# Mutating an antibody Fv against holo-[acyl-carrier-protein] synthase

The target is holo-[acyl-carrier-protein] synthase from Actinomycetota, the enzyme that attaches phosphopantetheine to acyl carrier protein. The site is mostly helical, with a short stretch of strand and adjoining loops.

Target sequence: MSSIIGIGIDVVAIDRFQESLDRTPGLLLRVFTPQEAQLKLSSLAARFAAKEALAKALNAKAAFNWQEAEVVSEESGKPSFKFTGEMALRLANHNVHLTLSHDAGIASAMVIVEAN

Starting Fv: VH: QVQLVESGGGVVRPGRSLRLSCAASGFTFSKYDMNWVRQAPGKGLEWVAYIFYTGELKYYRDSVKGRFTISRDDSKNTLYLQMNSLRTEDTAVYYCARGIYEFFVSTGDIRRLDVWGLGTTVTVSS VL: DIVMTQSPLSLSVTPGEPASISCRSSQSLLFFFGINLLDWYLQKPGHSPQLLIYLVSNRASGVPDRFSGSGSGTEYTLKISRVEAEDVGVYYCMQNLQVPYTFGQGTKLEIK

The predicted pose of the binder on its target:
Amino acid sequence: MSSIIGIGIDVVAIDRFQESLDRTPGLLLRVFTPQEAQLKLSSLAARFAAKEALAKALNAKAAFNWQEAEVVSEESGKPSFKFTGEMALRLANHNVHLTLSHDAGIASAMVIVEAN
Amino acid sequence: QVQLVESGGGVVRPGRSLRLSCAASGFTFSKYDMNWVRQAPGKGLEWVAYIFYTGELKYYRDSVKGRFTISRDDSKNTLYLQMNSLRTEDTAVYYCARGIYEFFVSTGDIRRLDVWGLGTTVTVSS
Amino acid sequence: DIVMTQSPLSLSVTPGEPASISCRSSQSLLFFFGINLLDWYLQKPGHSPQLLIYLVSNRASGVPDRFSGSGSGTEYTLKISRVEAEDVGVYYCMQNLQVPYTFGQGTKLEIK
């Protein structure tokens, strides 16, 4: 029997996200890895939603490092997290599932965290 | 203890240059955004310039763009403001102020300008 | 640029009385997660400014609980429940949503 320890969902309005990137100094570089930061706006919004959804799934009141939870694409095109640093240690014995979608000006993400 | 100490102020004629320094101690300087804020005699506070913790991004108020350059040297824990083509309107006390830490622990931890230096006085007069 | 407007610009208070300072922004300061990027600073006579309240309502370290902040969107208030002699100085609100960061004009608080 799987042991789901958390679920998170998040929705980001892409136009509002663009405004935040333009207006808030360093938001892009602070949230996204160098690899992520080169992506188009819709992909950035989806990755922002992914990281927020992960934070919700972990009920993160403690340190949550955005740079240590990189969203990558597998060869199949499936999105997943690549964890480093403290996030990798925290999630070492867990499976983290991620799905992304964007349509109609909205980016969304869902995250499920389960124990091994 | 966390401390910021400015230096390099002085009295100069219009059109001259000055370089301000801000020595940081008691915290990991390389992990923080930094700012300059000024206050003209008898006036309010006016933000001047911002530098991202990596040094990659710099922003300036319009009235100083092209004349002032903010920079940092993390090996010396020092913030700089190079002020060229000074005008009488630049007369003020200049403060350095610590900005945001390199990453958010959470959005509720966003703090701007939580540590201020003692200020250094710049007077531009003919 | 976001214009920050404080009122009153000067306040004379009998010790032990409450004080209230208003700050209005020319546009919403709302950011992600429903937070508003508005801080308050106090500059005591002869001193550099110090952070008083961050993110509308959070007291900085060492700030007495007689100080409280509230508001959202474009309207914010700093309250002092009982003014003490040590509260004298100039109070500034500041938006940190976007550059250029901008301060209100300042409110000078004096004791009667």

Residues are numbered sequentially along each chain, not by an antibody scheme. All structures and effects here come from a prediction model, with nothing measured in a lab.

## Light-chain F33Y

Light-chain F33, in CDR-L1, rests against target E52. What does adding a hydroxyl do?

Result: Predicted binding is improved, and this variant becomes the working design. Y33 keeps the E52 contact, reaches target F48 and hydrogen-bonds to target D10. The hydroxyl probably helps by giving that carboxylate a partner.

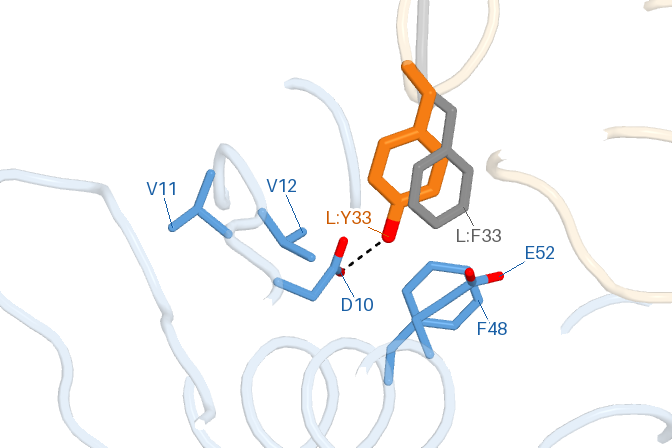
Light-chain F33Y, with the old side chain gray, the new one orange, and target D10, F48 and E52 blue. In every panel, a dashed line is a polar contact in that particular model; a bond that most other predictions lack is treated as absent in the text.

## Heavy-chain V105P and T107E, light-chain L97V

In CDR-H3, V105 contacts target F48 and E52, while T107 has no steady partner. In CDR-L3, L97 meets target R23 and T24. How do the three mutations fare together?

Result: The combination is computed to be favorable and is kept. E107 forms a salt bridge with target K61, as does heavy-chain D109. P105 retains F48, heavy-chain S106 takes over the backbone hydrogen bond to E52, and V97 preserves leucine's contacts. Charge pairing may contribute, but no single mutation can be credited.

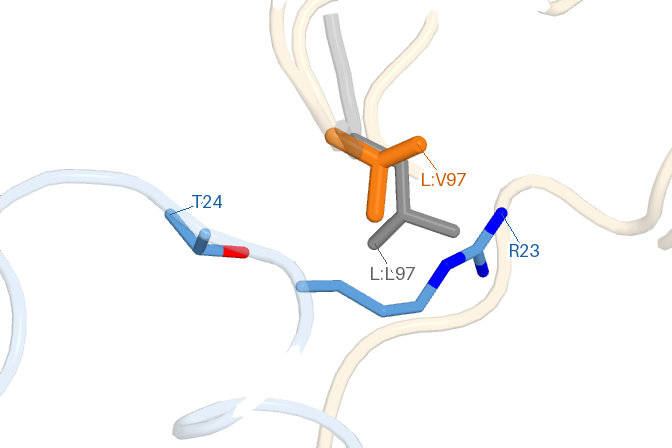
Light-chain L97V beside target R23 and T24.

## Heavy-chain S106L

S106, in CDR-H3, hydrogen-bonds to target E52 through both backbone and side chain. Can leucine replace it?

Result: The variant scores below the working design, so serine stays. L106 lies against target K56 but makes neither bond to E52, a likely cause of the drop.

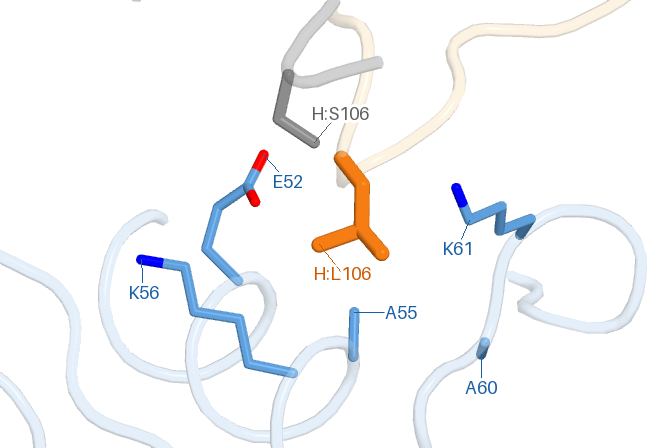
Heavy-chain S106L near target E52, A55 and K56.

## Heavy-chain F104Q and P105H, light-chain F32Y

Heavy-chain F104 contacts target A55, K61, F64 and W66, and P105 touches target F48. Light-chain F32 sits among target R16, F17, S20 and F48. What follows when all three become more polar?

Result: Predicted binding is greatly reduced, and the set is dropped. Q104 and H105 only graze the target, Y32 meets target V12, F17 and F48, and heavy-chain S106 loses its E52 bonds. Weaker nonpolar packing is a plausible cause, though each mutation's share is unknown.

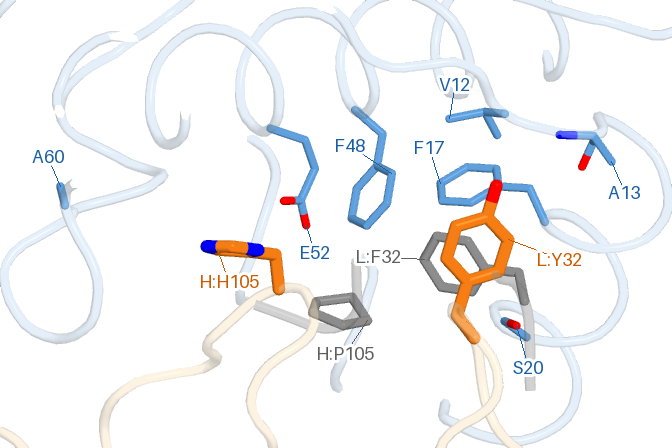
Light-chain F32Y and heavy-chain P105H with target V12, F17, F48 and E52.

## Heavy-chain S106N

Can asparagine, which is polar, take over serine's two hydrogen bonds to target E52?

Result: The predicted effect is negative, and S106 remains. N106 keeps the backbone bond and touches target K56, but the side-chain bond is gone. Polarity alone seems insufficient without serine's short reach.

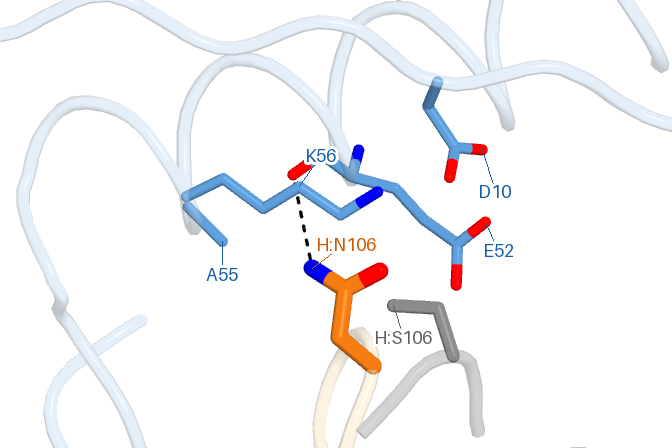
Heavy-chain S106N alongside target E52, A55 and K56.

## Light-chain F32L

F32, in CDR-L1, lies against target R16, F17, S20 and F48, with a backbone hydrogen bond to S20. What happens when leucine replaces the ring?

Result: The mutation is predicted to improve binding and joins the working design. L32 touches the same four residues, although the backbone bond and some CDR-H3 packing disappear. Leucine may fit more easily, but the contacts do not explain the gain.

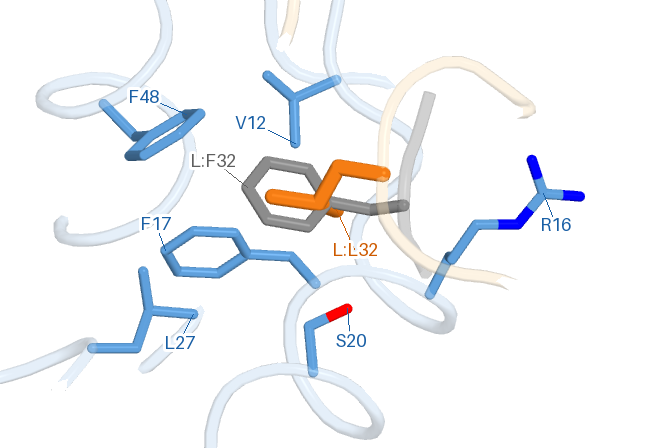
Light-chain F32L among target R16, F17, S20 and F48.

## Heavy-chain S106L with light-chain L32 in place

Heavy-chain S106 still holds target E52 with two hydrogen bonds. How does leucine fare in this background?

Result: It is again computed to be unfavorable and is discarded. L106 gives up both bonds and merely brushes target K56, apparently gaining little in exchange.

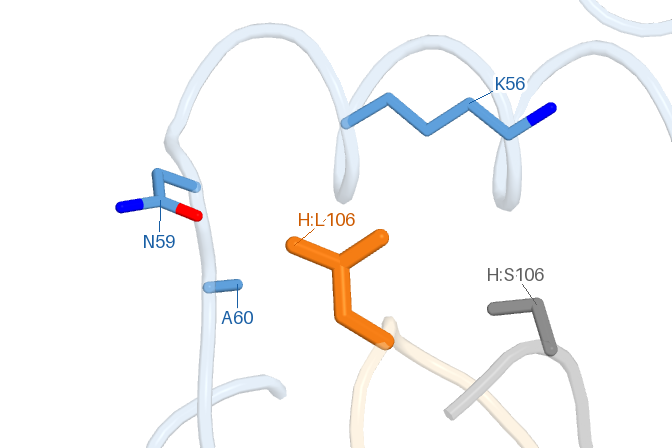
Heavy-chain S106L with target K56, N59 and A60.

## Heavy-chain F104Y

In the working design, F104 of CDR-H3 leans on target A55. Does a hydroxyl suit this ring?

Result: Predicted binding is reduced, so F104 is retained. Y104 hydrogen-bonds to the backbone of target K61 and A62 and lies against K61, but leaves A55. The new bonds may not repay the lost nonpolar contact and the cost of stripping water from the hydroxyl.

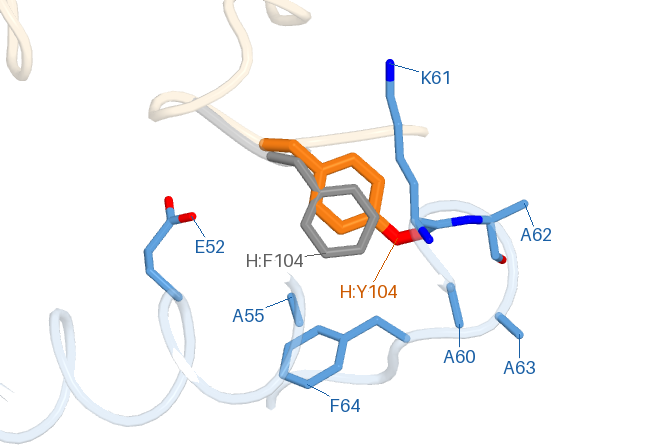
Heavy-chain F104Y near target A55, K61 and A62.

## Heavy-chain S106Y

Serine's hydroxyl at heavy-chain 106 bonds to target E52. What if the hydroxyl sits on an aromatic ring instead?

Result: Tyrosine is predicted to impair binding and is not adopted. Y106 keeps the backbone bond and contacts target A55 and K56. Like leucine and asparagine, it lacks the side-chain bond to E52, which suggests that this bond matters more than added packing.

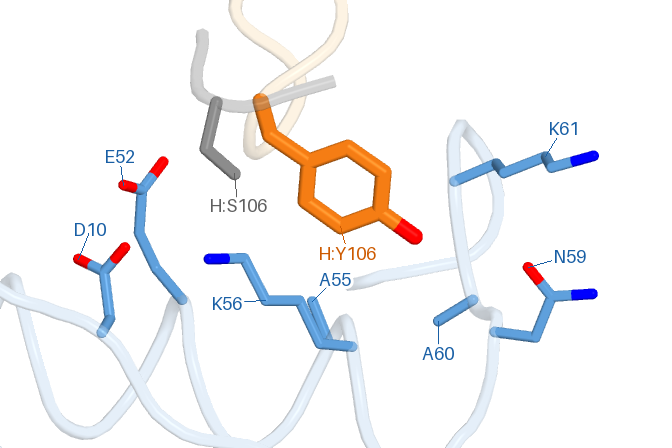
Heavy-chain S106Y beside target E52, A55 and K56.

## Light-chain V97W

V97, in CDR-L3, touches target R23 and makes a backbone hydrogen bond to target T24. What does a much larger side chain do?

Result: This variant scores below the working design, which keeps valine. W97 spreads over target E19, S20 and R23, but the T24 bond is lost, and light-chain S28 and F31 lose contacts too. Its bulk probably disturbs the seating of neighboring CDR-L1.

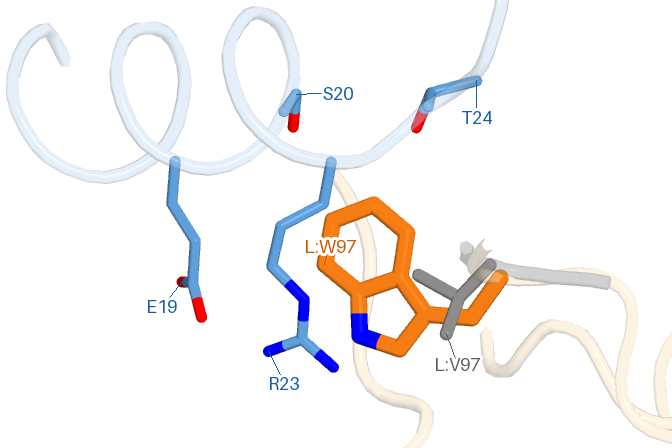
Light-chain V97W with target E19, S20, R23 and T24.

## Heavy-chain R112Y

R112, in CDR-H3, makes only glancing contact with target T24. Does exchanging it for tyrosine matter?

Result: The predicted effect is strongly negative, and arginine stays. Y112 finds no stable partner, while heavy-chain F103 and F104 lose target R30 and A55, respectively. Direct contacts at 112 do not explain so large an effect; arginine may support the loop's shape.

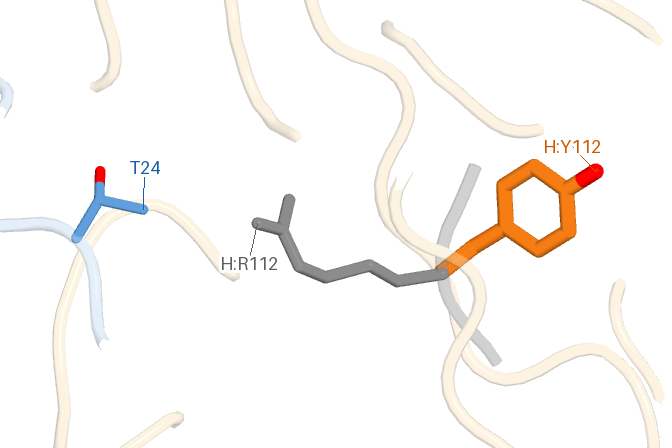
Heavy-chain R112Y and target T24.

## Light-chain Y101I

Light-chain Y101, in CDR-L3, rests on target P25. Can isoleucine fill that role?

Result: The mutation is computed to be unfavorable and is left out. I101 has no lasting target contact. Aromatic rings often pair well with proline, and isoleucine is probably too short to reach it.

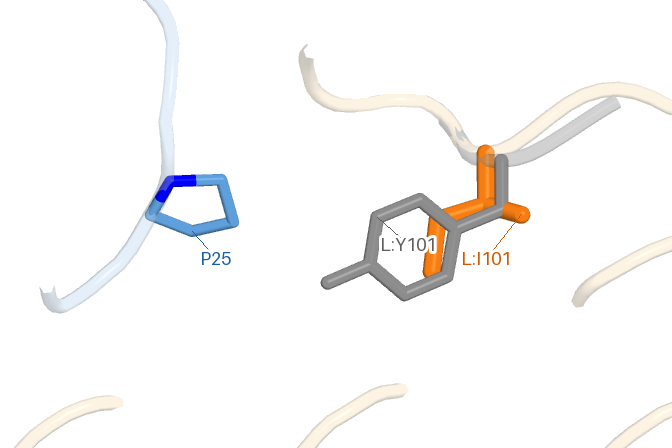
Light-chain Y101I and target P25.

## Heavy-chain Y53D

Y53, in CDR-H2, lightly touches target R30 and Q67. What comes of placing a negative charge near that arginine?

Result: Predicted binding is sharply reduced, so Y53 remains. D53 only grazes R30 and forms no salt bridge. Heavy-chain F52 loses target L29, and light-chain Y101 loses target P25, suggesting that the ring helps position the surrounding loops.

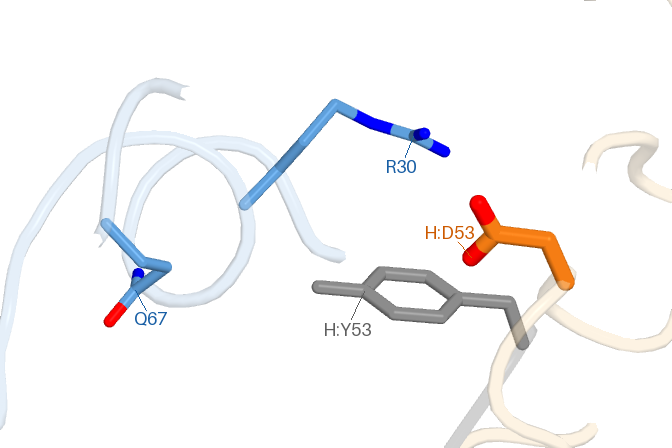
Heavy-chain Y53D near target R30 and Q67.

## Light-chain L32F, Y33F and V97L

Light-chain L32 contacts target R16, F17, S20 and F48; Y33 meets target D10, F48 and E52; and V97 meets target R23 and T24. What happens if the starting light chain returns while heavy-chain P105 and E107 stay?

Result: The variant scores far below the working design and is set aside. The pose shifts, F33 lacks the D10 bond, and heavy-chain F103 loses packing against target L27 and R30 and its backbone bond to W66. This agrees with the individual results at 32 and 33, but does not isolate position 97.

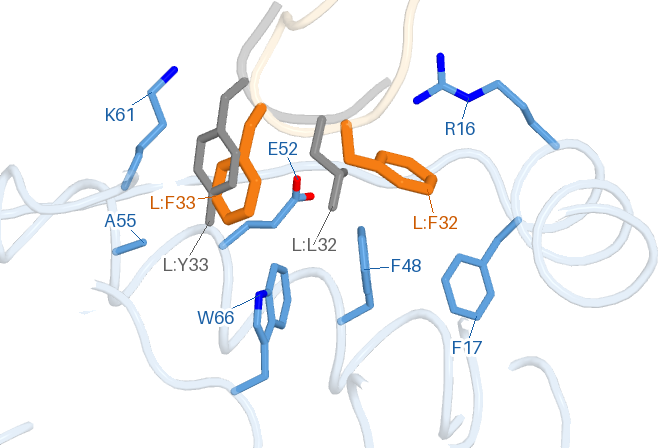
Light-chain L32F and Y33F with target R16, F17, F48, E52 and W66.

## The resulting design

The best design carries heavy-chain V105P and T107E with light-chain F32L, F33Y and L97V. It scores far above the start, and its interface is predicted with confidence.

Final Fv: VH: QVQLVESGGGVVRPGRSLRLSCAASGFTFSKYDMNWVRQAPGKGLEWVAYIFYTGELKYYRDSVKGRFTISRDDSKNTLYLQMNSLRTEDTAVYYCARGIYEFFPSEGDIRRLDVWGLGTTVTVSS VL: DIVMTQSPLSLSVTPGEPASISCRSSQSLLFLYGINLLDWYLQKPGHSPQLLIYLVSNRASGVPDRFSGSGSGTEYTLKISRVEAEDVGVYYCMQNVQVPYTFGQGTKLEIK

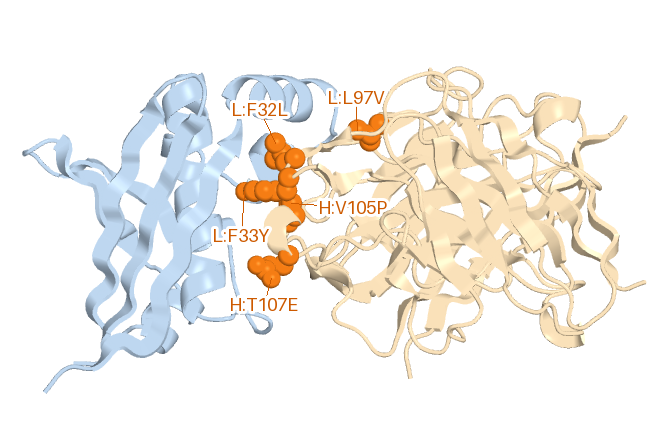
The whole complex, with the target pale blue, the binder pale orange and the side chains that differ from the start as orange spheres.

## What this target wants from a binder

On the light chain, the predictions favor tyrosine at 33 to hydrogen-bond with target D10, leucine at 32 against target F17 and F48, and tyrosine at 101 on target P25. At 97, beside target R23 and T24, they prefer compact valine to tryptophan.

On the heavy chain, they favor serine at 106 for target E52 and phenylalanine at 104 for target A55. P105 and E107 are supported only as a group with light-chain V97. Heavy-chain D33, F52 and F103 surround target R30 in the model, though none is tested by mutation.

The predictions argue against enlarging heavy-chain 106, adding a hydroxyl at heavy-chain 104, and making heavy-chain R112Y or Y53D. Those last two positions hardly touch the target, yet both mutations carry a large predicted cost.